The target was a dATP/dGTP diphosphohydrolase MazZ domain-containing protein from Spirochaetota.

Target sequence: MSSTDWREKKREEVFESTLRGLQNRRRIDPSFTLEDLQSALNHLYILDGNDWLGRGELGDIVSAATIAAYEHFQNEWEKSLADFEDEAPKTCSKGEA

Starting nanobody, numbered sequentially along the chain: ELQLVESGGGLVQAGGSLTVSCAASGSSLSNYVVGWSRQAPGKERELVAEIDLLGVAFYADTVKGRFTISRDNAKNTLYLQMNSLKPEDTAMYYCAAQGIDSDSGKAVDYWGQGTQVTVSG

All structures and outcomes here were computational predictions, and none was measured at the bench.

## Candidate 1: D52N, V56N, I100F

The first candidate combined D52N and V56N in the binder's CDR2 with I100F in CDR3. The starting nanobody could not be placed reliably on the target, so the original residues had no known partners. Predicted binding was weaker. The variant's placement was also uncertain, leaving no structural explanation.

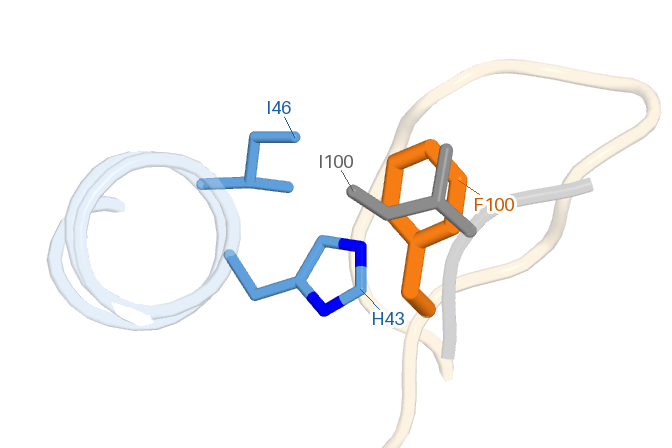
I100F near target H43 and I46, with the old side chain in gray, the new one in orange and target residues in blue. Here and below, any dashes link polar atoms that lie close in one sampled model; some don't hold up in repeat predictions, and the text doesn't count them.

## Candidate 2: G99P, I100F, A107S

Again from the start, CDR3 received G99P, I100F and A107S, at positions with no established contacts. The set was predicted to diminish binding. No dependable binding mode emerged, and no single substitution could be blamed.

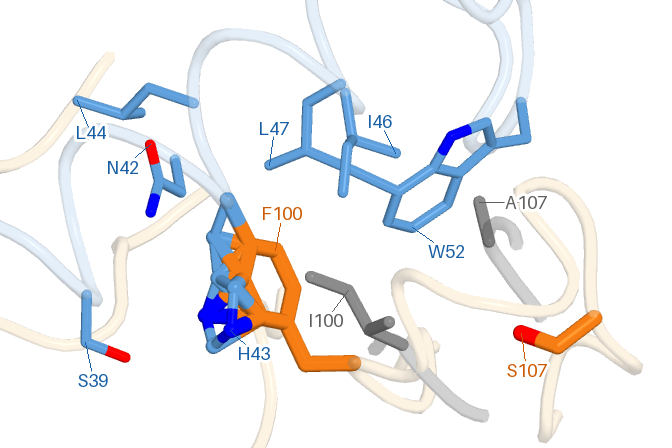
I100F and A107S near target H43, I46, L47 and W52.

## Candidate 3: F58T

F58T replaced a CDR2 aromatic ring, its partners unknown, with a small polar side chain. Predicted binding was essentially unchanged. With the complex still unresolved, this said little about the position, and the starting sequence remained the current lead.

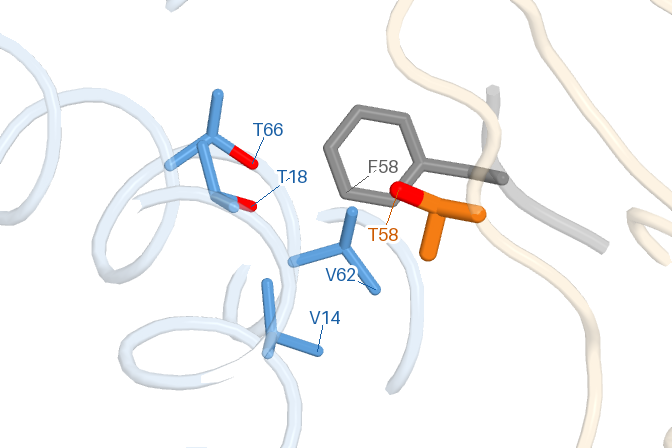
F58T with target V14, T18, V62 and T66.

## Candidate 4: A57T, I100V, V108I

A57T in CDR2 came with I100V and V108I in CDR3, three modest changes to residues without assignable contacts. Together they were predicted to boost binding greatly, and this became the current lead.

The nanobody now had a defined position, with V100 against target H43 and I46. Neither T57 nor I108 touched the target consistently, but they may have shaped their loops, so the credit belonged to the set.

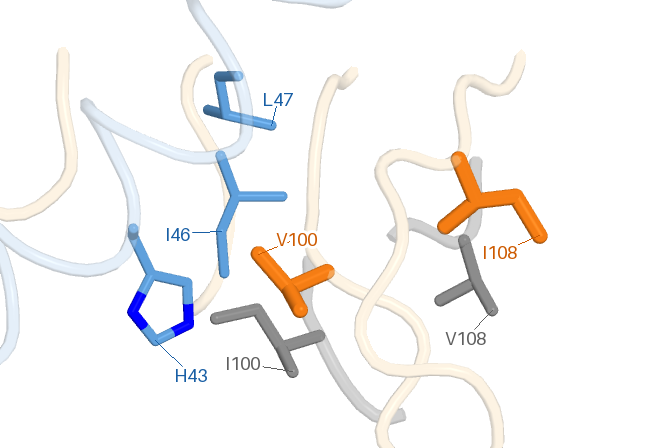
I100V and V108I with target H43, I46 and L47.

## Candidate 5: D52H, F58Y, G99M

D52H, F58Y and G99M enlarged three residues of the new lead. Binder D52 had hydrogen-bonded to target Y70, F58 had rested on target V14, L58 and V62, and G99 had grazed target L47. Predicted binding was much weaker, and the complex lost its defined arrangement. Crowding or loss of the aspartate's hydrogen bond could have contributed.

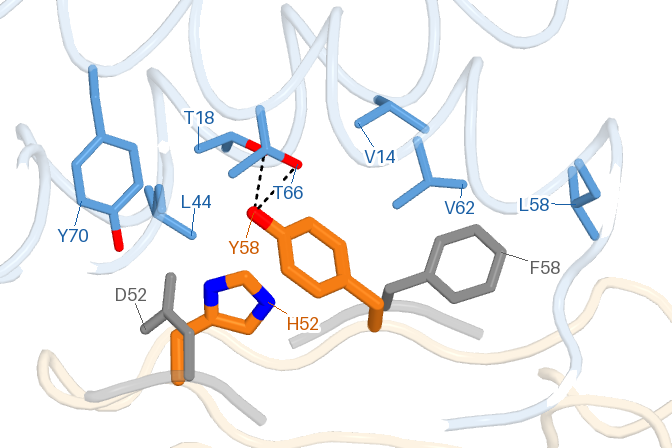
F58Y and D52H with target V14, L58, V62 and Y70.

## Candidate 6: V33Y

V33Y put a large ring in CDR1, where valine had touched target L47. It was predicted to diminish binding sharply.

The tyrosine reached target L44, L47 and W52 and hydrogen-bonded to target R55. However, framework contacts around target W52 and L53 were reshuffled, and binder F58 lost target L58. The ring probably gained its contacts by disturbing the fit elsewhere.

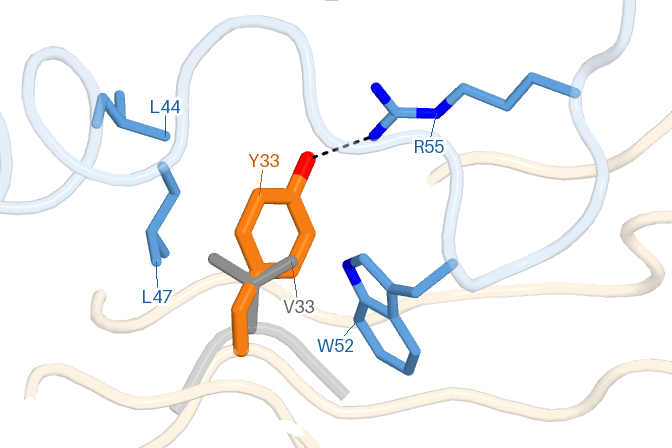
V33Y with target L44, L47, W52 and R55.

## Candidate 7: Q98Y

Q98Y replaced a CDR3 glutamine that lay against target L47 and W52 and hydrogen-bonded to target N50 and W52. The result was far weaker predicted binding, with no reliable placement. Tyrosine presumably could not reproduce the fit and hydrogen bonding of the slimmer amide.

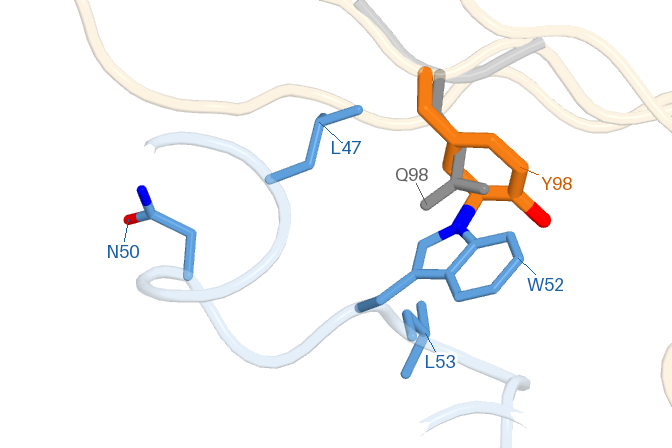
Q98Y with target L47, N50, W52 and L53.

## Candidate 8: L54V

L54V shortened a CDR2 leucine nestled among target F32, L37, A40 and Y70, its backbone hydrogen-bonded to target R25. Predicted binding became much weaker. Valine kept the backbone bond and both aromatic partners but lost target L37 and A40, suggesting that this hydrophobic pocket needed leucine's reach.

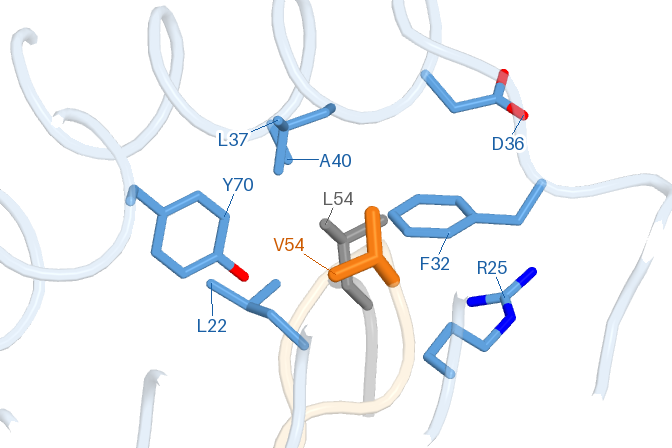
L54V with target R25, F32, L37, A40 and Y70.

## Candidate 9: F58L, Q98L, A107F

This candidate combined F58L, Q98L and A107F. Binder F58 had covered target V14, L58 and V62, while Q98 and A107 shared target L47 and N50, with Q98 also engaging target W52. The trio was predicted to diminish binding severely. No trustworthy complex remained to explain why, although leucine could not have supplied glutamine's side-chain hydrogen bonds.

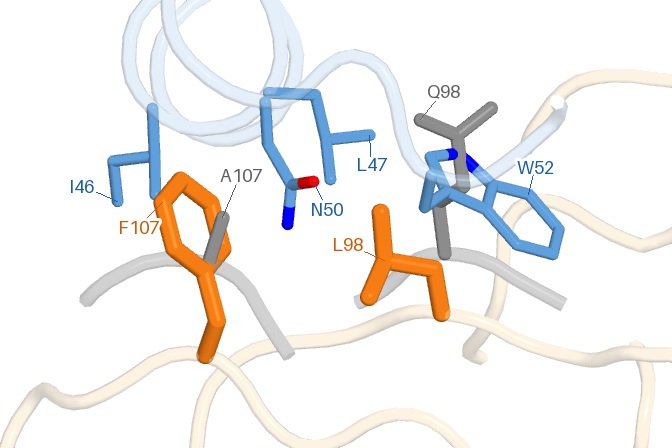
Q98L and A107F with target I46, L47, N50 and W52.

## Candidate 10: A107Y

A107Y alone enlarged the CDR3 alanine beside target L47 and N50. Predicted binding was far weaker. Tyrosine kept both partners, but binder Q98 lost its hydrogen bond to target W52, and binder R45 lost target L53. The added bulk seemed to unsettle other interactions without finding new ones.

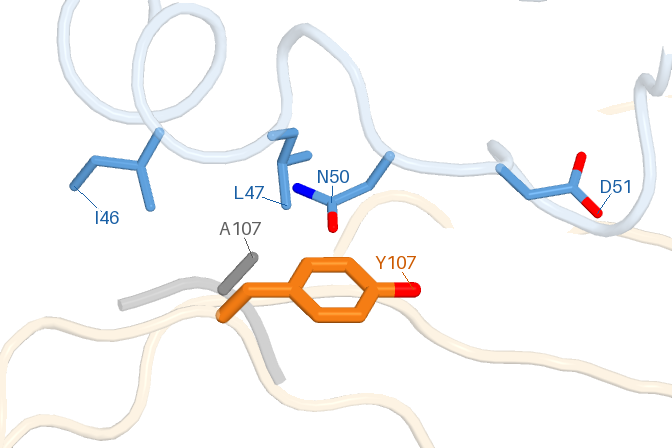
A107Y with target I46, L47, N50 and D51.

## Candidate 11: L53I, V100F, A107S

L53I, V100F and A107S involved both CDR2 and CDR3. Binder L53 had touched target A40 and H43, V100 had met target H43 and I46, and A107 had adjoined target L47 and N50. Much weaker predicted binding followed, and the placement became uncertain. Phenylalanine at binder position 100 had again appeared in a losing set, but was never tested alone.

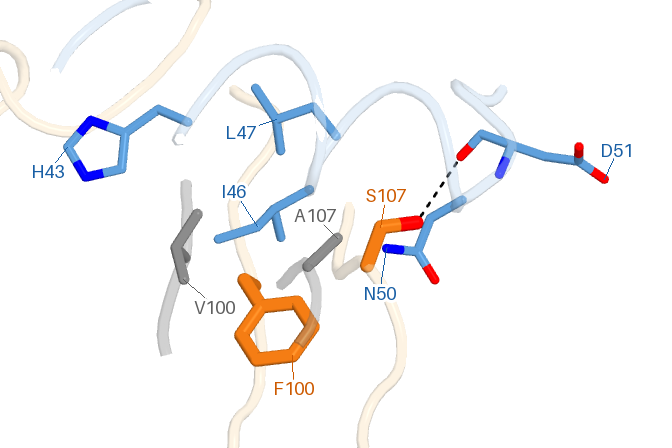
A107S and V100F with target H43, I46, L47 and N50.

## Candidate 12: V56N

V56N put a polar amide in CDR2, where valine had contacted target T18 and L22. It was predicted to boost binding and was carried forward in the current lead.

Asparagine kept only target T18, but binder D52, L53 and L54 gained packing against target Y70, L44 and L22, respectively. The loop may have settled more closely once the branched valine was gone. The same substitution had been part of candidate 1, so a losing combination could contain a change that helped in another setting.

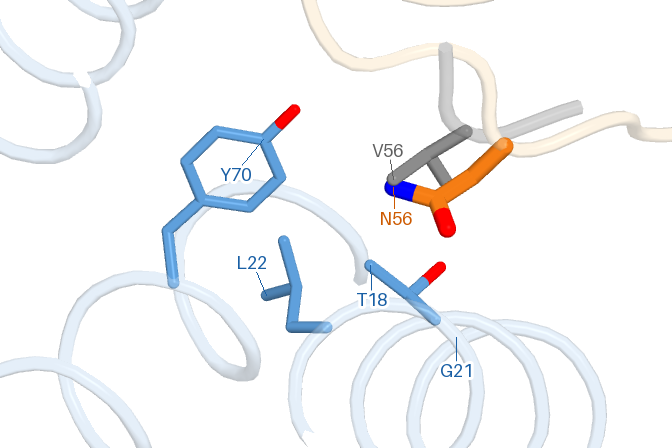
V56N with target T18, G21, L22 and Y70.

## Candidate 13: G99S

G99S added a small side chain to a CDR3 glycine that only brushed target L47. Predicted binding was much weaker than for the updated lead. Serine made the same glancing contact, so the contacts did not explain the drop. The loop may have needed a backbone shape that glycine adopts more easily.

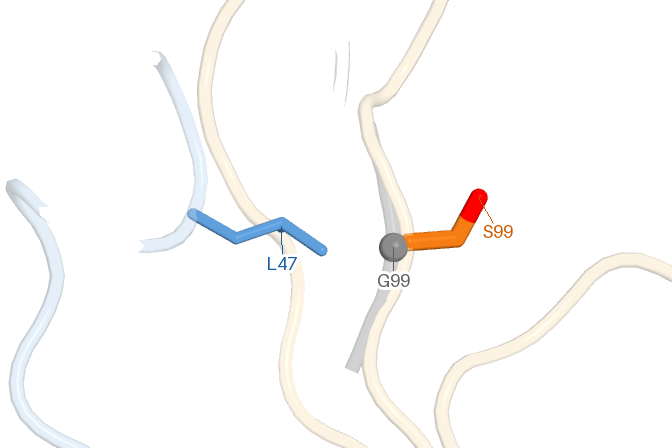
G99S beside target L47.

## Candidate 14: L53N

L53N swapped the binder leucine lying on target A40, H43 and L44 for a polar residue of similar size. This was predicted to diminish binding greatly. Asparagine only skimmed those residues, and binder D52 lost its packing against target Y70. That helical face apparently favored a nonpolar partner.

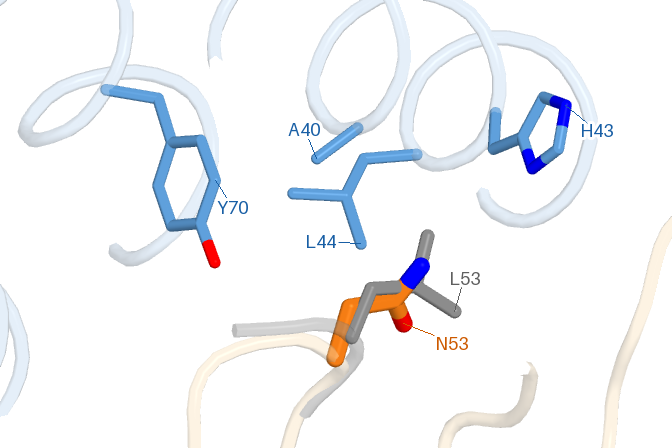
L53N with target A40, H43, L44 and Y70.

## Candidate 15: D52G, N56P, D109E

D52G, N56P and D109E came together. Binder D52 had hydrogen-bonded to target Y70, N56 had touched target T18, and CDR3's D109 had grazed target N50, W52 and L53. Predicted binding ended up far weaker.

Glycine lost the hydrogen bond, proline contacted target T18 and L22, and glutamate leaned on target W52. Binder V33 and R45 also lost contacts, and Q98 lost its hydrogen bond to target W52. Any of these losses could have mattered.

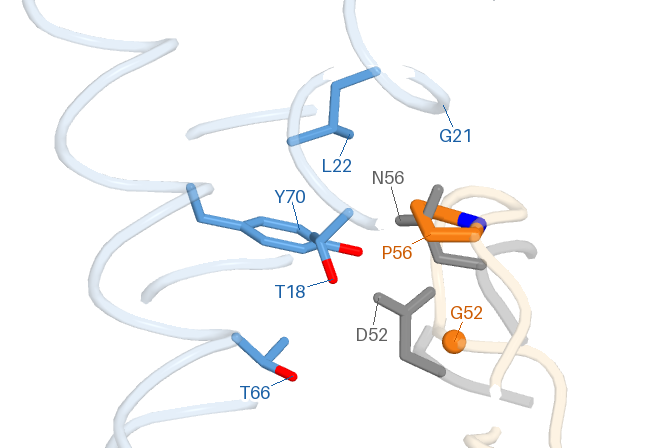
N56P and D52G with target T18, L22 and Y70.

## Candidate 16: L54F, Q98V, A107V

L54F changed the leucine in the pocket around target L37, while Q98V and A107V changed the residues covering target L47, N50 and W52. The combination was predicted to diminish binding steeply.

F54 lost target L37 and the backbone bond to target R25. V98 retained its packing without the hydrogen bond, and V107 added target I46. Extra hydrophobicity seemingly could not offset the lost interactions, though the three effects were inseparable.

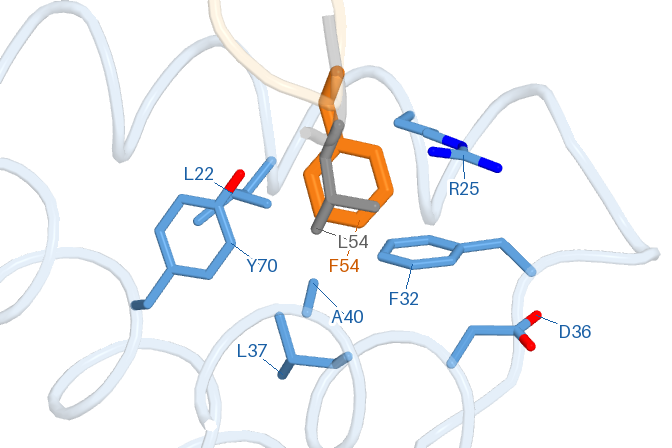
L54F with target L22, R25, F32, L37, A40 and Y70.

## Candidate 17: A107Q

A107Q placed a long polar side chain where alanine met target L47 and N50. Predicted binding was much weaker. Both contacts persisted, but binder Q98 lost its hydrogen bond to target W52, as it had with A107Y. The same loss from two different chemistries pointed to size as the likely problem.

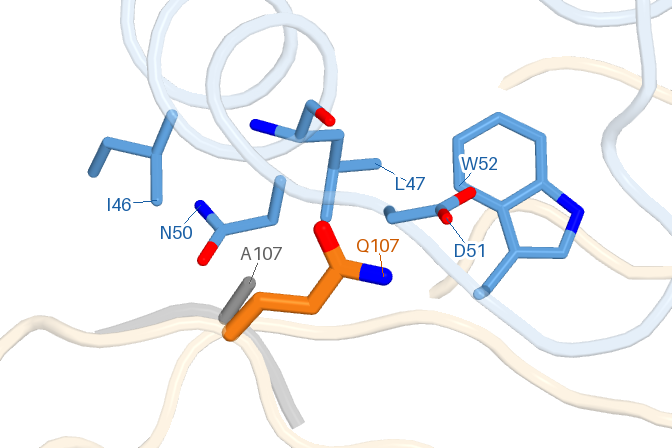
A107Q with target I46, L47, N50 and W52.

## The best design and what the predictions favored

Candidate 12 was the best overall, carrying V56N, A57T, I100V and V108I. It had a confidently modelled interface and far stronger predicted binding than the start.

Final sequence: ELQLVESGGGLVQAGGSLTVSCAASGSSLSNYVVGWSRQAPGKERELVAEIDLLGNTFYADTVKGRFTISRDNAKNTLYLQMNSLKPEDTAMYYCAAQGVDSDSGKAIDYWGQGTQVTVSG

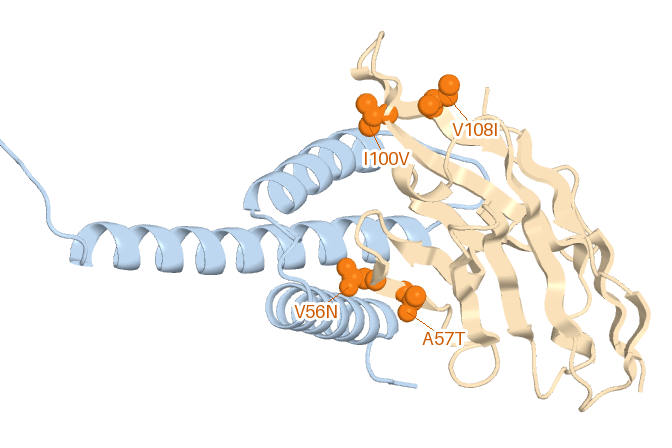
The final complex, with the target in pale blue, the binder in pale orange and side chains that differ from the start as orange spheres.

In CDR2, the predictions favored leucine at 53 against target A40, H43 and L44, and leucine at 54 in the pocket of target L22, F32, L37, A40 and Y70. Around them, D52 hydrogen-bonded to target Y70, asparagine did better than valine at 56, and F58 covered target V14 and V62.

In CDR3, they favored glutamine at 98 for its fit and hydrogen bond to target W52, glycine at 99 and a small alanine at 107. V100 lay on target H43, I46 and L47, although its contribution was never isolated. A compact V33 in CDR1 also met target L47.

The framework contributed contacts that no candidate tested directly. Binder R45 and W111 rested on the target's W52 to G54 loop, and binder D61 and K64 formed salt bridges with target K10 and E13, respectively.

The changes to avoid, according to the predictions, were extra bulk at binder positions 33, 98, 99 and 107, a polar residue at 53 and a shorter one at 54. Preserving the leucine fit and the existing hydrogen bonds appeared to matter more than reaching additional target residues with larger side chains.